Q: The target is a DUF4296 domain-containing protein from a Deltaproteobacteria bacterium: MFRRVVLLLTLSALSACVWRSYESIVEVHLTVLLQMTDKLCGIGEDAHVPAAADMAEFTYPAQRGRQFLRQFQRYAERSSYKDFGEFLDHYEAMLKRVDAARVNPESWHAERPLQLRDRALLSHLAATIRRDLKG

The starting nanobody, numbered sequentially along its chain, is: QVQLQESGGGLVQPGGSLRLSCAASGRDLSYYLVSWFRQAPGKEREFVATAFLSSPSTFYADSVQGRFTVSRDNAKNTVYLQMNSLKPEDTAVYYCAIDRYSRSSTEDPYWGQGTQVTVSS

Backbone model:
């Protein structure tokens, strides 16, 4: 009896430690999406144009972010939740533009300045979301 | 088809101000993300400022934050860049560009022809 109660309390505490809070899960998504943004933008004009298979690597983290938003709809009125939705909208729009441009060398050449802008914008949005998570 | 025309460039002394305009025809700018870029001789084109759709949000490069202001006039289908406290390093050709801010669009971005800004004594 006593040892099982202690074990259950210990498992409860370990479960709480394994379960991520809303704030920590948003932070993980932002970190991964920013890493993908940096990787995508580093494939610029004079580097290798992304292959179709590479696009899945960039798309999957956004799908995970959308799944998170569906799971956490109870937070939908928070600024951080709304701003993360906008972050994903911008990130996905960037992917769509890049996917369209990668198949045409002339379009790809014009894409570089927009990629650098998108990197800066997404970094700014992430900083805003992070600030809102602490408030 | 789509035409973006920048105007308002010119020669100005350090510390001065200029207001650039980007007027569009063939597209309603209220459906587009509108951005300003600049390119100095021998340098890559760099981001300056963005006006989000319907103008509740704006974003600036660090080098111009606090000195430049972007705004929209949807009735005139025009975006403005107010540039204050100009420095010699702001000398460049300034371009406006628009792209569809939508996950459902593959429309290519559109670029204006550019307007020269020169900040010199």

A: Every structure and binding outcome here comes from computation rather than experiment.

Q: What does S54K/R103E do to the nanobody?

A: These positions lie in CDR2 and CDR3, with unknown initial contacts because the starting design cannot be placed reliably. The pair is a predicted gain and becomes the parent for further substitutions. K54 forms a salt bridge with target D89, which probably helps. E103 makes a backbone hydrogen bond to target K96, though it sits near the like charges of D89 and E92.

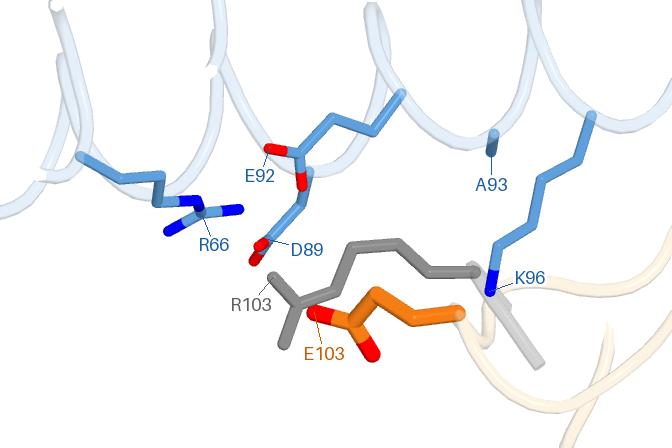
R103E, with the old side chain gray, the new one orange, and target R66, D89, E92 and K96 blue. Each close-up shows one of several predicted models, with close polar atoms joined by dashes; the text counts only contacts that most of the models share.

Q: What about L33F/F52N?

A: In CDR1, L33 rests against target H90, while F52 in CDR2 contacts target H90, L121 and L125. The design is expected to be a far weaker binder, with no reliable placement. Asparagine may suit the leucines poorly, or phenylalanine may crowd H90.

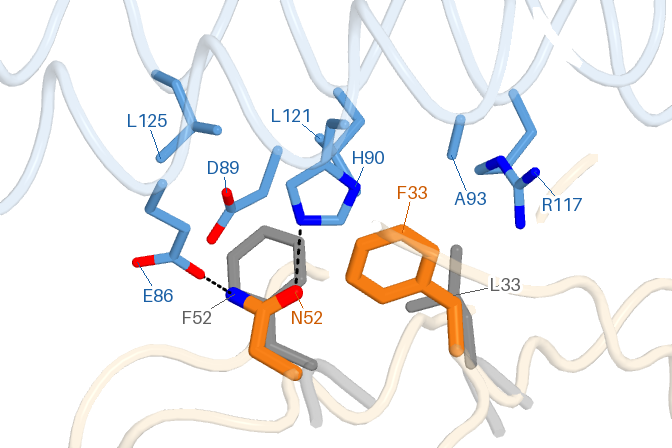
L33F/F52N beside target H90, L121 and L125.

Q: And F52L/Y101V?

A: F52 has those same contacts, and Y101 in CDR3 lies against target D89 and H90. This pair is expected to enhance affinity and is carried forward. L52 retains only target L121, while V101 keeps both neighbours. Smaller hydrophobic side chains may fit more easily, though neither substitution is isolated.

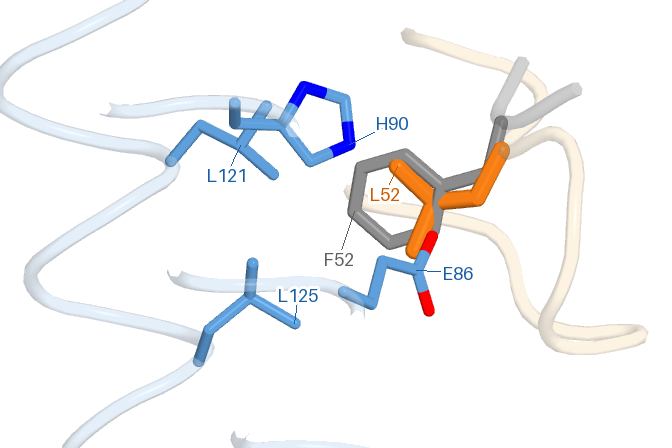
F52L near target H90, L121 and L125.

Q: How does S35G/L52S fare?

A: S35 in CDR1 hydrogen-bonds to target R117, and L52 contacts target L121. The predicted loss is large, leaving no dependable binding geometry. Removing the hydroxyl, the hydrophobic contact or both could be responsible.

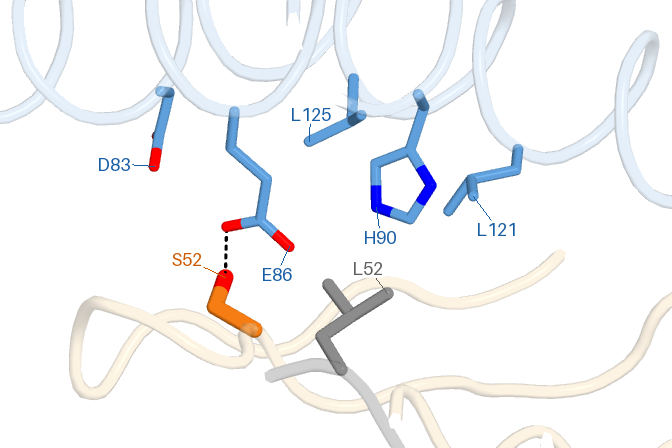
L52S with target H90, L121 and L125.

Q: What happens with T50D/D99Y?

A: T50 in CDR2 has no consistent partner, whereas D99 in CDR3 forms salt bridges with target R97 and R117. The pair is predicted to destabilize the complex severely, and its arrangement becomes uncertain. A likely cause is that tyrosine cannot supply the negative charge those arginines attract.

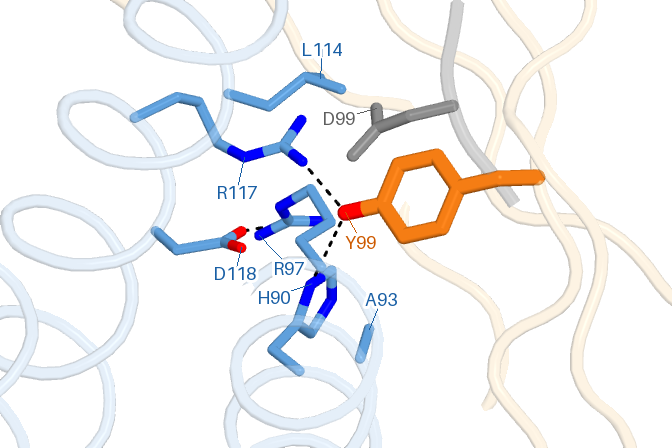
D99Y beside target R97 and R117.

Q: And S35L/S55H?

A: S35 bonds to target R117, and S55 in CDR2 grazes target E86. This design is far inferior by the score and cannot be positioned reliably. Leucine lacks serine's hydroxyl, although the bulkier histidine might also interfere.

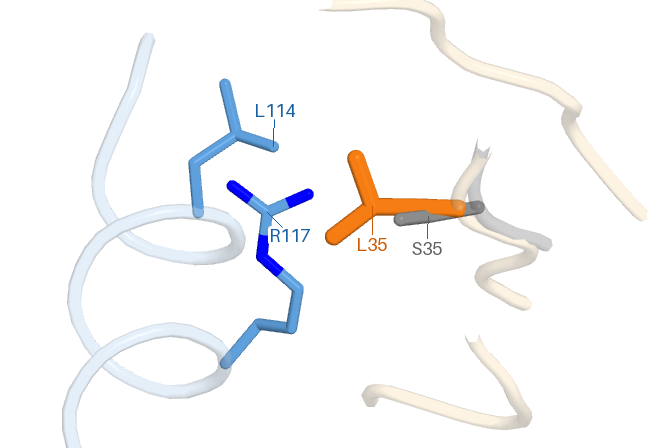
S35L laid onto the parent's pose, near target L114 and R117.

Q: What does L52Y/F59D do?

A: L52 meets target L121, and F59, also in CDR2, covers target A120, L121 and H124. The pair is expected to reduce affinity sharply, with no trustworthy complex to inspect. Aspartate probably suits this largely nonpolar patch poorly.

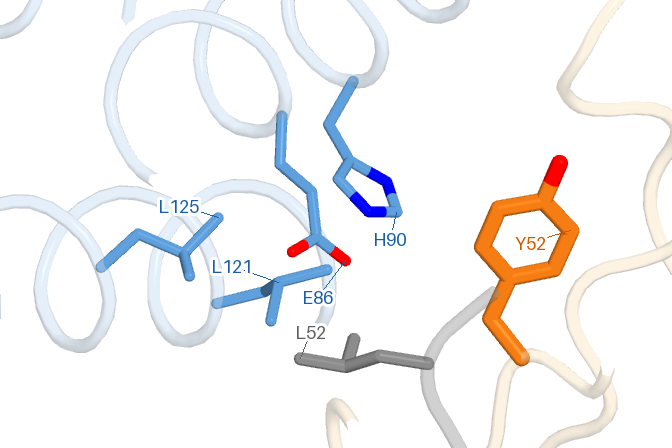
L52Y laid onto the parent's pose, with target H90, L121 and L125.

Q: How about L33Q/R100W?

A: L33 leans on target H90, while R100 in CDR3 just brushes target A93. Predicted binding is essentially unchanged, so the parent stays. Q33 lightly touches target H90 and R117, and W100 finds no lasting partner. Elsewhere, K54 gains contact with target E86 and P56 with target L125, perhaps offsetting looser packing at position 33.

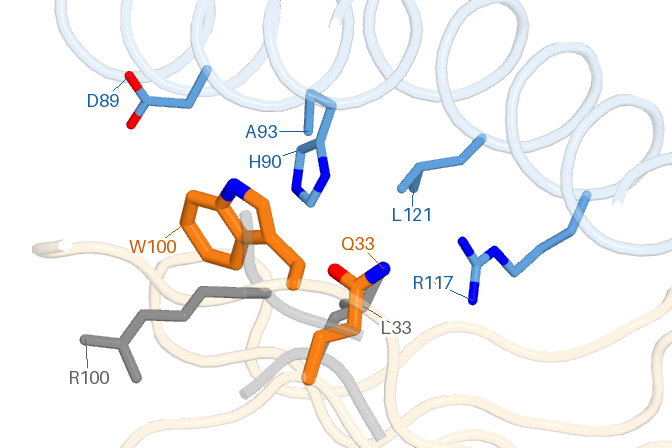
L33Q/R100W near target H90, A93 and R117.

Q: And S35D/S105W?

A: S35 has its bond to target R117, and S105 in CDR3 skims target K96. A large predicted loss follows, with no credible placement. Aspartate might seem a natural partner for arginine, but its geometry may not fit, or tryptophan may be too bulky.

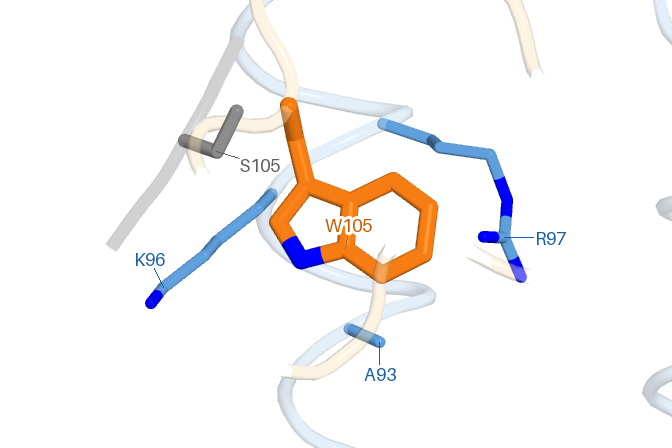
S105W beside target A93, K96 and R97.

Q: What comes of S35Q/S104P?

A: Alongside the same S35, this replaces S104, a CDR3 residue in marginal contact with target K96. The design is expected to be a much weaker binder, and its contacts are unresolved. Glutamine may be too long to reproduce serine's bond, and proline may distort the loop.

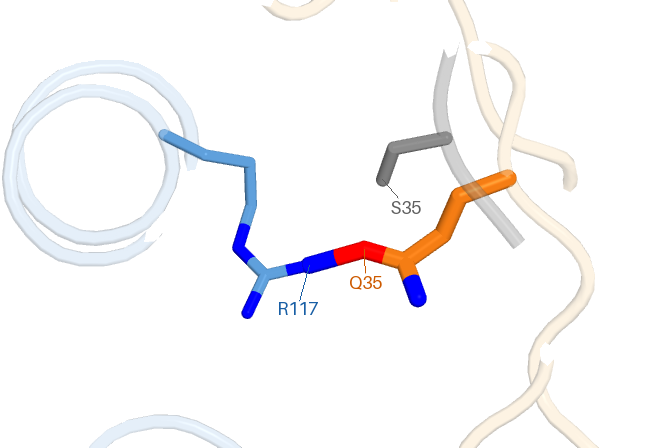
S35Q with target R117.

Q: What about K54Y/F59S?

A: K54 pairs with target D89, and F59 lies across target A120, L121 and H124. These substitutions are predicted to destabilize the complex greatly. No convincing arrangement emerges, plausibly because both a charge pair and a broad aromatic surface disappear.

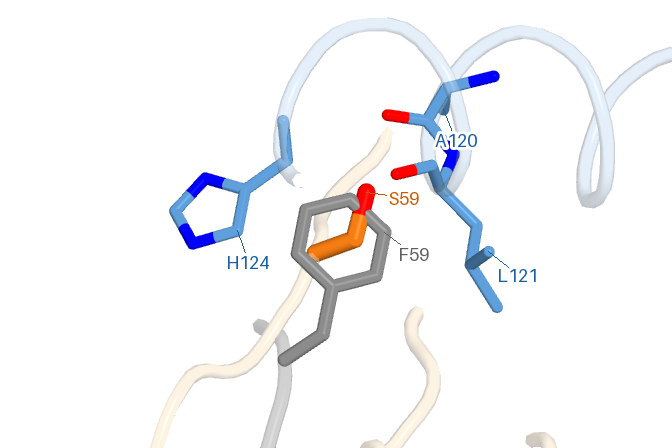
F59S near target A120, L121 and H124.

Q: And L53A/T106S?

A: L53 in CDR2 only grazes target E86, and T106 in CDR3 has no regular contact. The design is superior by the score and becomes the parent. A53 has no steady partner, while S106 brushes target A93 and K96. Binder F47 gains packing with target A120, E103 with target R66, and S57 hydrogen-bonds to target H124. Meanwhile L33 loses target H90, and E103 its bond to target K96. The benefit may therefore come indirectly, from a resettled interface.

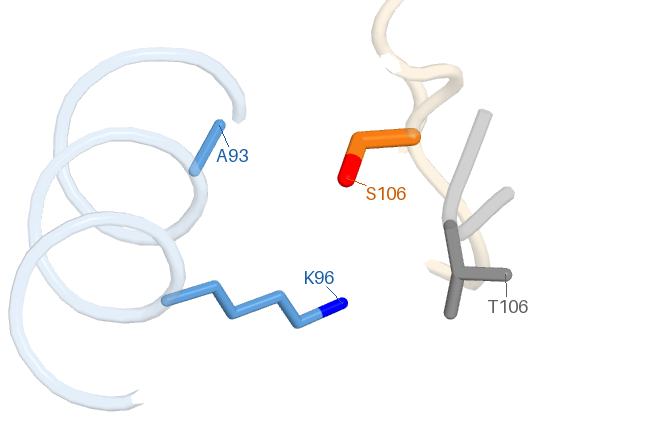
T106S with the old binder laid onto the new pose, beside target A93 and K96.

Q: How does S35A/F59M compare?

A: S35 bonds to target R117, and F59 covers target A120, L121 and H124. Affinity is expected to fall steeply, and the placement becomes unreliable. Even these modest substitutions remove a hydroxyl and a flat ring, either of which may be needed.

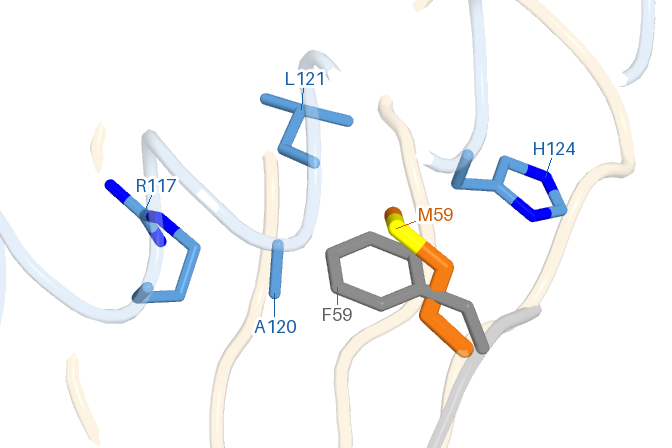
F59M laid onto the parent's pose, near target A120, L121 and H124.

Q: What does K54R/S102T do?

A: K54 forms its salt bridge with target D89, which S102 in CDR3 lightly touches. The pair is predicted to stabilize the complex and is kept. R54 preserves the bridge and adds packing against target E86, while T102 still only grazes D89. Binder F47 loses target A120. Arginine's longer reach toward this acidic patch may explain the gain, though threonine could contribute.

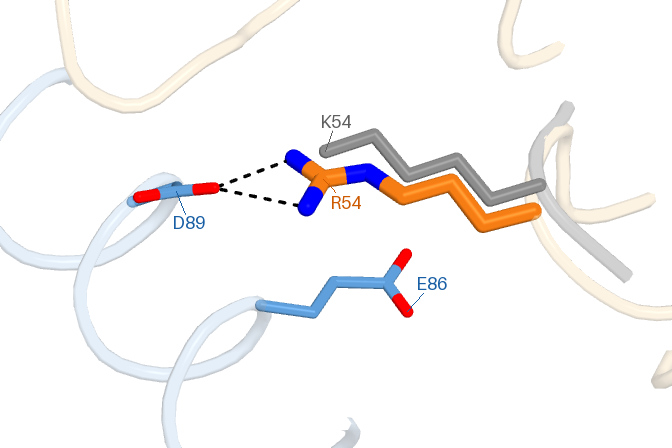
K54R beside target E86 and D89.

Q: And V101I/E103D?

A: V101 sits against target D89, H90 and A93. E103 packs against target R66, forms a salt bridge with it, and makes a backbone hydrogen bond to D89. The predicted loss is large. I101 retains only H90, and D103 has no stable contact. Binder L33 trades target L121 for H90, R54 loses target E86, and D99 gains a bridge to target R97. Aspartate is probably too short to reach R66, and isoleucine may displace the loop.

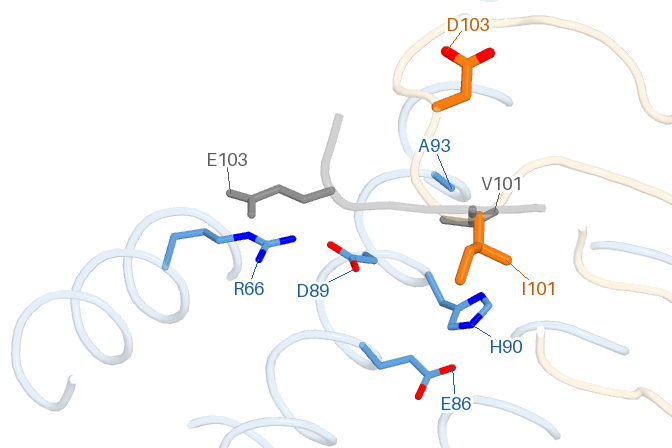
V101I/E103D with target R66, D89, H90 and A93.

Q: Which design is best overall?

A: The one carrying F52L/L53A/S54R/Y101V/S102T/R103E/T106S, which has a confidently modelled interface and is expected to be a far stronger binder than the start: QVQLQESGGGLVQPGGSLRLSCAASGRDLSYYLVSWFRQAPGKEREFVATALARSPSTFYADSVQGRFTVSRDNAKNTVYLQMNSLKPEDTAVYYCAIDRVTESSSEDPYWGQGTQVTVSS

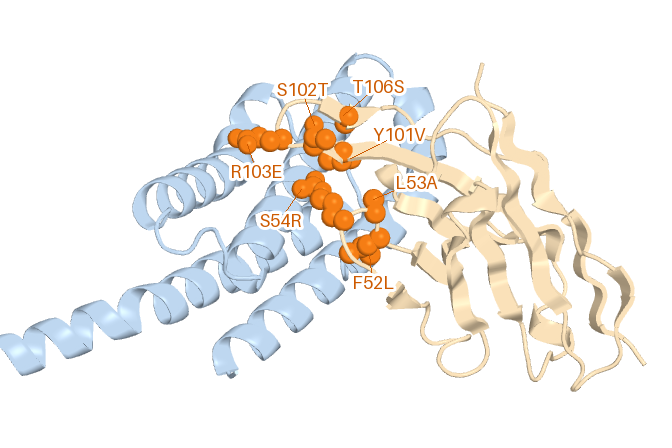
The whole final complex, target pale blue and binder pale orange, with side chains that differ from the start as orange spheres.

Q: What does this target want from a binder?

A: The predictions favor complementary charges with sufficient reach: binder R54 for target D89, D99 for target R117, and E103 for target R66. They also favor compact hydrophobic residues, with L52 against target L121 and V101 against target H90 and A93, plus aromatic F59 across target A120, L121 and H124. Binder serines S35 and S57 supply hydrogen bonds to target R117 and H124. Framework F37, R45, F47 and W111, with CDR3 P109, cover the target patch of P113, L114 and R117, although no substitution probes them.

The predictions argue against replacing binder S35, F59 or D99, putting a small polar residue at 52, or enlarging V101 while shortening E103. Because every substitution comes paired with another, each single-position preference remains an inference.